# Nanobody replacements at the interface with RidA

The target is the enamine deaminase RidA from Streptomyces.

Target sequence: MERTAVNPVTWSVEMGFNQGEVVSGHTRTLYISGQTAMNADGKPQHDGDMPAQLALSVGNLEAVLGEAGMSLAHLVRLNVYTTDVDLVFQHYGVLAARLGAAGVAPTTTMLGVTRLAIPGQMVELEGTAVA

Starting nanobody, numbered sequentially along the chain: QVQLVESGGGVVQAGGSLRLSCAASGSNVMILTMAWYRQAPGNVRRLVAAISLTGNKINYEDSVRGRFTISRDNAENTVSLQMNSLKPEDTAIYYCNVKFFTPGSGEKGDSWGQGTQVTVSS

Every structure and every statement about binding here comes from computation, not from experiment.

## CDR3 and CDR2

What does p.Lys99Arg, in the binder's CDR3, do to the starting design?

Result: Predicted affinity increases, and this mutant becomes the running best. Lys99 has no lasting contact with the target, whereas Arg99 forms a salt bridge with target Glu14. Both are positive, but arginine's longer reach and broad guanidinium group probably suit this carboxylate better. Binder Phe101 also gains contact with target Phe89, and binder Lys108 hydrogen-bonds to the backbone of target Trp11, although the framework gives up some contacts.

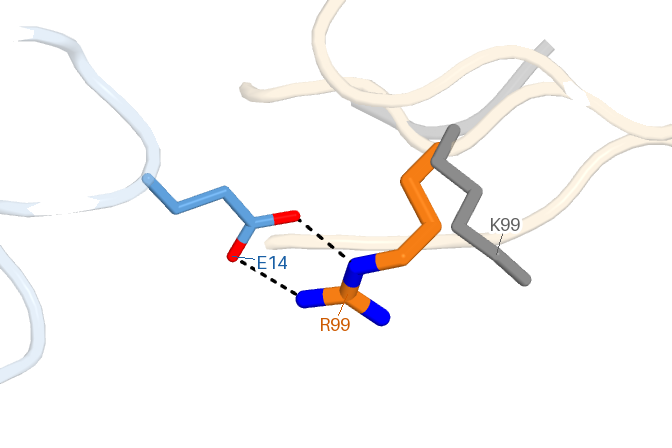
The p.Lys99Arg replacement beside target Glu14, with the old side chain gray, the new one orange and target residues blue. Here and below, any dashes link polar atoms that lie close in one sampled model; the text follows the consensus of the predictions, so the two can differ.

How does the running best respond to p.Thr54Ala and p.Ile58Thr in CDR2, together with p.Pro103Leu in CDR3?

Result: Predicted affinity decreases, so all three are dropped. Binder Thr54 rests against target Ala96 and Gly100, while the smaller alanine only grazes that helix. Binder position 58 stays off the target either way. Leu103 keeps the proline's contact with target Phe89 and adds Asp86. Thinner packing or a less rigid CDR3 could be responsible, but the effects cannot be separated.

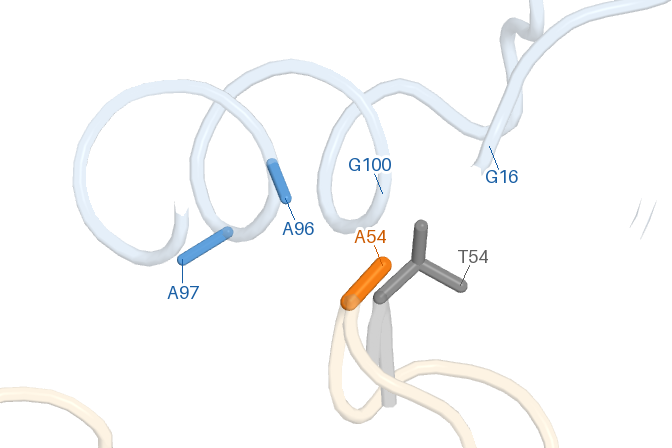
The p.Thr54Ala replacement with target Ala96, Ala97 and Gly100.

What happens when p.Thr54Tyr in CDR2 is combined with p.Arg99Lys and p.Pro103Asp in CDR3?

Result: Predicted affinity decreases sharply, and the running best stands. The complex cannot be modelled reliably, so the new contacts are unknown. Returning to lysine undoes the earlier favorable replacement. Tyrosine may also crowd target Ala96 and Gly100, and aspartate puts a charge where proline lay against target Phe89. Any of these could contribute.

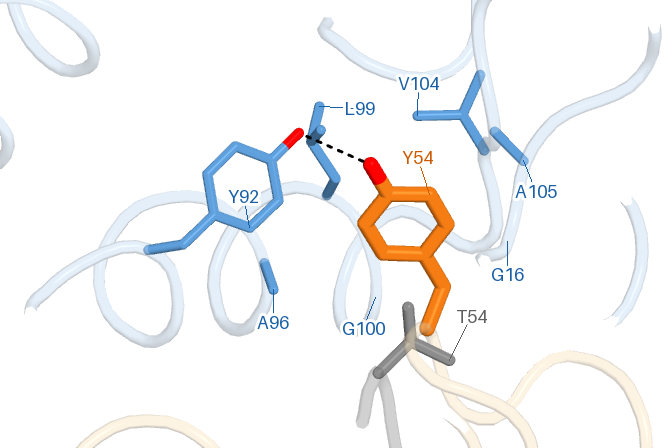
The p.Thr54Tyr replacement with target Tyr92, Ala96 and Gly100.

## CDR1 and CDR2

Does p.Ser27His, in CDR1, make a difference?

Result: Predicted affinity is essentially unchanged, and serine is retained. Binder Ser27 only brushes target Gln90, and histidine finds no consistent partner. This position appears to lie at the rim, where a larger side chain is tolerated but adds little.

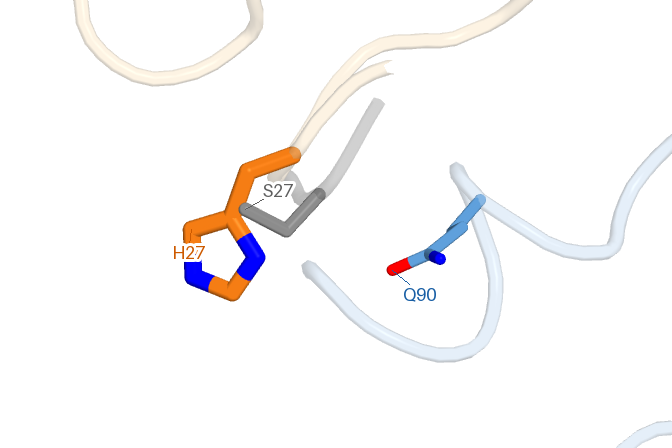
The p.Ser27His replacement near target Gln90.

What follows from p.Asn56Asp in CDR2?

Result: This mutant's predicted affinity decreases, and it is set aside. Both side chains lie against target Gly100, so the contacts alone do not explain the loss. Aspartate is nearly the same shape as asparagine, but it is charged and cannot donate a hydrogen bond. That may be a poor match for the end of a target helix, where backbone carbonyl oxygens tend to be exposed.

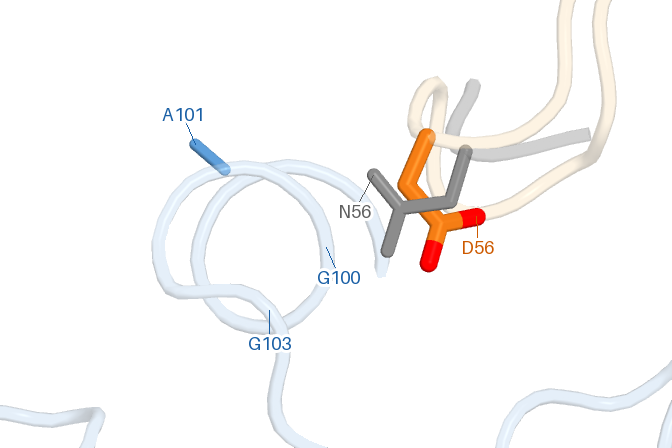
The p.Asn56Asp replacement with target Gly100, Ala101 and Gly103.

How do p.Gly26Leu and p.Thr33Gln in CDR1 fare alongside p.Leu53Phe in CDR2?

Result: There is a large decrease in predicted affinity, and none is kept. No dependable binding arrangement emerges. In the running best, binder Gly26 and Thr33 make only glancing contact with target Gln90 and Glu14, respectively, while binder Leu53 nestles against target Met15 and Ala96. All three replacements add bulk, so crowding or altered loop shape is plausible, with no single cause identifiable.

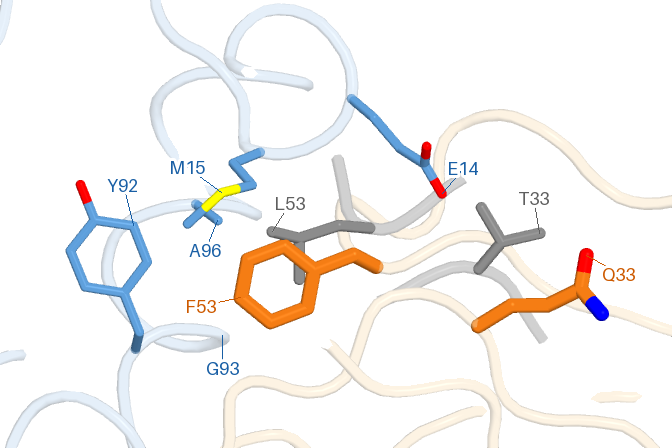
The p.Leu53Phe and p.Thr33Gln replacements with target Glu14, Met15 and Ala96.

What is the effect of p.Thr33Ile, alone in CDR1?

Result: Predicted affinity decreases, leaving the running best as it is. Threonine's slight contact with target Glu14 disappears with isoleucine. So do the three CDR3 contacts that arrived with binder Arg99, including its salt bridge, although binder Asn77 regains a hydrogen bond to the backbone of target Gln90. The small, polar threonine may help CDR3 settle beside the glutamate.

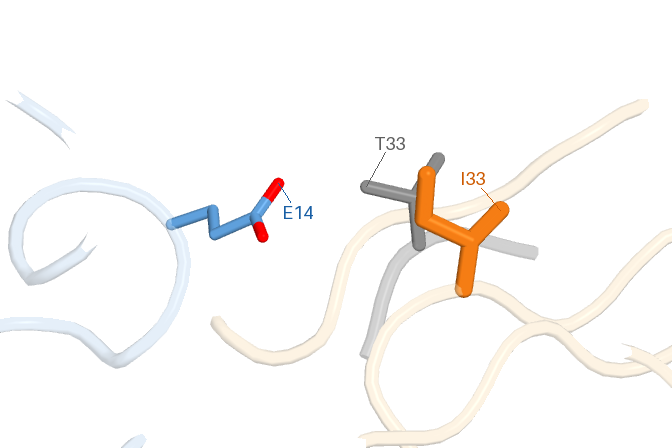
The p.Thr33Ile replacement near target Glu14.

How does CDR1 accommodate p.Asn28Leu?

Result: With leucine, predicted affinity decreases, so asparagine stays. Both residues touch target Asp86, but leucine offers only hydrocarbon to a carboxylate that likely prefers a polar neighbor. Binder Phe101 also loses contact with target Phe89, and two regained framework contacts apparently do not compensate.

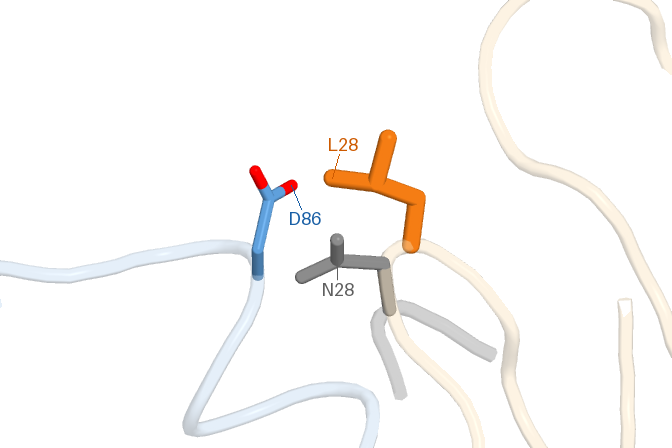
The p.Asn28Leu replacement beside target Asp86.

## CDR2 and the flanking loops

What does p.Thr54Glu do in CDR2?

Result: Predicted affinity holds about level, and the replacement is not adopted. Glutamate keeps threonine's contact with target Gly100 and trades Ala96 for target Gly16. Binder position 54 can therefore take a longer, charged side chain, perhaps because its tip can stay in water.

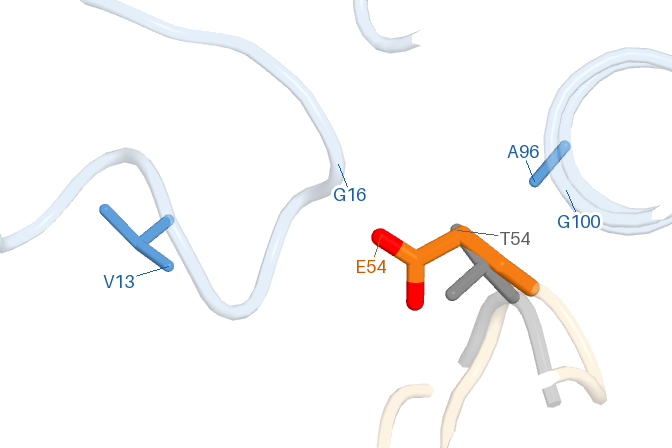
The p.Thr54Glu replacement with target Gly16, Ala96 and Gly100.

What comes of placing p.Val29Tyr, p.Asn56His and p.Pro103Phe in CDR1, CDR2 and CDR3, respectively?

Result: Predicted affinity decreases, and the mutant is discarded. Binder Tyr29, like valine, just skims target Phe89 and Gln90. Binder His56 keeps target Gly100 and adds Ala101, hydrogen-bonding to its backbone. Binder Phe103 keeps target Phe89 and adds Met15.

Several framework contacts return too, but binder Phe101 loses target Phe89, and binder Lys108 loses its hydrogen bond to target Trp11. Disturbance of CDR3 may outweigh the additions, though no one replacement can be blamed.

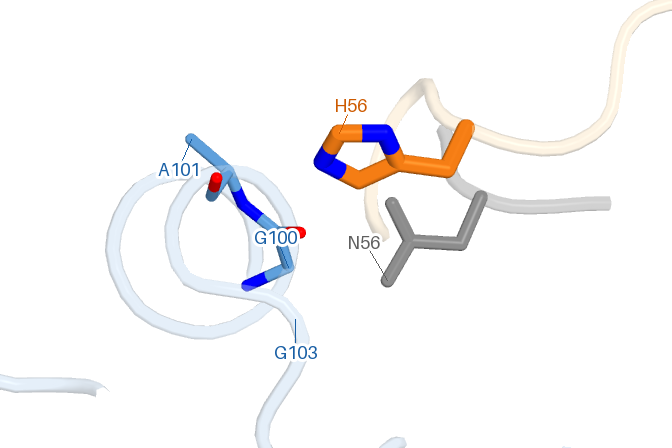
The p.Asn56His replacement with target Gly100, Ala101 and Gly103.

How does the CDR1 replacement p.Leu32Ser turn out?

Result: A steep decrease in predicted affinity rules it out. Binder Leu32 lies against target Glu14, and the short serine no longer holds any target contact. The binder also loses the Arg99 salt bridge, the contact between Phe101 and target Phe89, and the Lys108 hydrogen bond, while some framework contacts return. Leucine's bulk probably both fills space at the interface and supports CDR3.

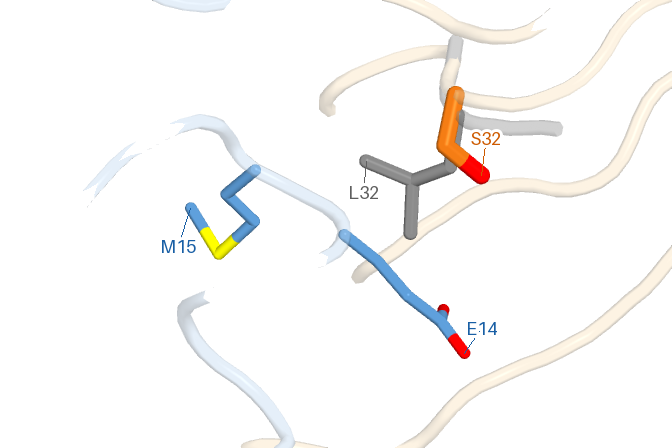
The p.Leu32Ser replacement with target Glu14 and Met15.

What happens with p.Asn56Tyr in CDR2?

Result: Predicted affinity decreases greatly, and tyrosine is not carried forward. It gives up asparagine's contact with target Gly100 and makes only a faint one with target Ala105. Neighboring binder Thr54 loses target Ala96. The large, rigid ring seems unable to settle against the end of this helix.

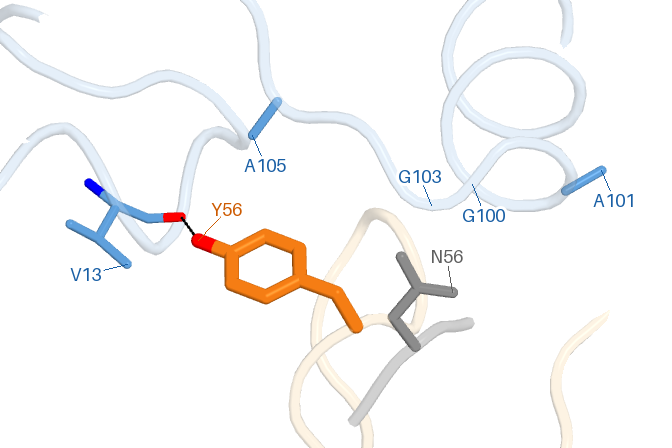
The p.Asn56Tyr replacement with target Gly100, Ala101 and Ala105.

And what happens with p.Asn56Gln at the same position?

Result: Predicted affinity increases, making this mutant, with Arg99 and Gln56, the running best. Glutamine touches target Gly100 just as asparagine does, and binder Thr54 loses its contacts with target Ala96 and Gly100, so the contacts do not account for the gain. Given the aspartate and tyrosine mutants, one inference is that the site suits a neutral, flexible amide, with glutamine's extra length easing the fit.

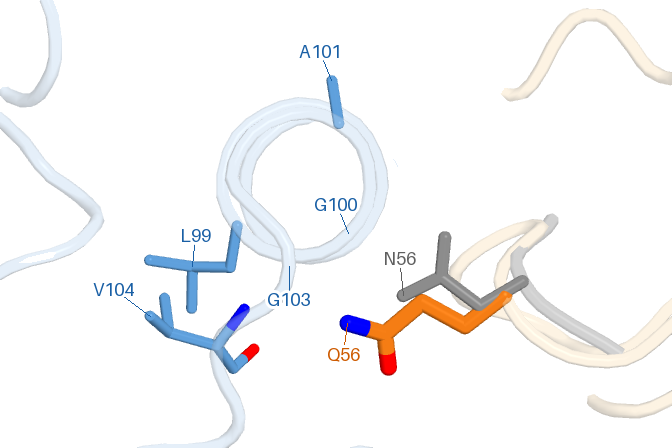
The p.Asn56Gln replacement with target Leu99, Gly100 and Ala101.

## CDR3 with the other loops

What does p.Phe101Trp, in CDR3, do to the running best?

Result: Predicted affinity shows no clear change, so phenylalanine remains. Tryptophan keeps the contacts with target Met15 and Phe89 and extends to target Trp11. Binder Thr54 regains its helix contacts, but binder Leu32 loses target Met15, and binder Asn74 exchanges target Ala97 for Val94. The gains and losses may simply cancel.

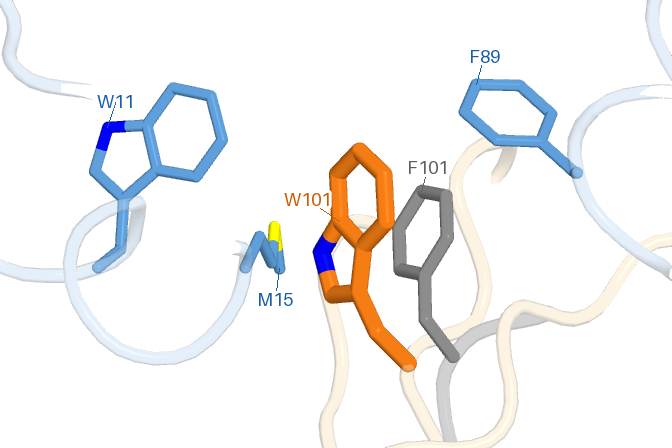
The p.Phe101Trp replacement with target Trp11, Met15 and Phe89.

How does p.Phe101Trp fare with p.Asn28Ser in CDR1 and p.Ser52Asp in CDR2?

Result: Together they increase predicted affinity, and all three enter the running best. Binder Asn28 by now only grazes target Asp86 and Gln90, whereas Ser28 hydrogen-bonds to Asp86. Binder position 52 has no sustained target contact with either residue. Trp101 again spans target Trp11, Met15 and Phe89, and binder Gln56 now reaches target Ala101.

Since tryptophan alone makes little difference, the serine hydrogen bond is an attractive explanation. However, neither Ser28 nor Asp52 is tested alone, so the credit belongs to the combination.

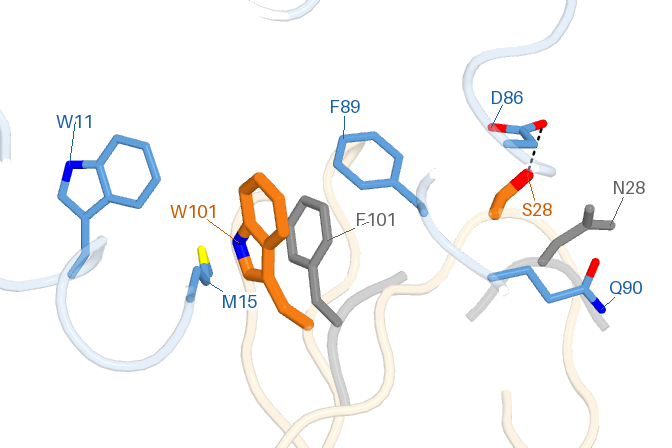
The p.Phe101Trp and p.Asn28Ser replacements with target Trp11, Met15, Asp86 and Phe89.

## The whole interface

The best design overall carries p.Asn28Ser, p.Ser52Asp, p.Asn56Gln, p.Lys99Arg and p.Phe101Trp. Its predicted affinity is far higher than that of the starting design, and its interface is modelled with confidence.

Final sequence: QVQLVESGGGVVQAGGSLRLSCAASGSSVMILTMAWYRQAPGNVRRLVAAIDLTGQKINYEDSVRGRFTISRDNAENTVSLQMNSLKPEDTAIYYCNVRFWTPGSGEKGDSWGQGTQVTVSS

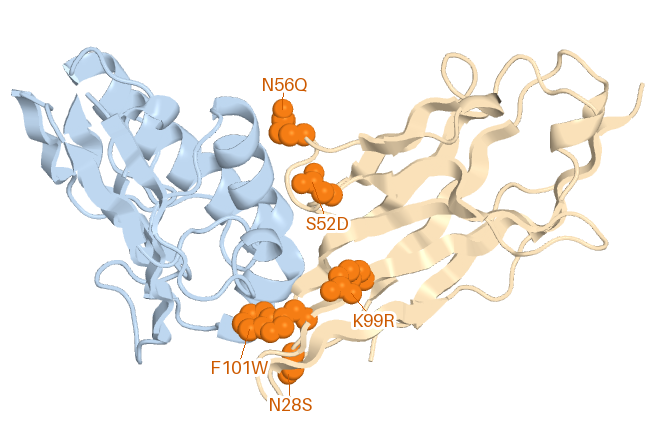
The final complex, with the target pale blue, the binder pale orange and side chains that differ from the start as orange spheres.

What does this target want from a binder?

Around target Glu14, the predictions favor positive charge from binder Arg99 and Lys108, supported by a bulky Leu32 and a small, polar Thr33. The hydrophobic surface around target Met15 and Phe89 is covered by binder Met30, Leu53, Pro103 and an aromatic residue at 101, either phenylalanine or tryptophan. Met30 is never varied, and Leu53 and Pro103 change only in combinations, so their individual importance is uncertain.

At the edges, the predictions favor a small hydrogen-bond donor at binder position 28, facing target Asp86, and glutamine at binder position 56, against target Gly100 and Ala101. Binder positions 27 and 54 allow some variation. Framework residues Asn74, Ala75 and Asn77 add hydrogen bonds along the target helix from Gln90 to Gly93, though those of Ala75 and Asn77 come and go without tracking predicted affinity.

The predictions argue against shrinking binder Leu32 to serine, putting hydrophobic side chains at 28 or 33, and placing aspartate or tyrosine at 56. They also give reason to be wary of adding contacts at the expense of CDR3's hold on target Glu14 and Phe89.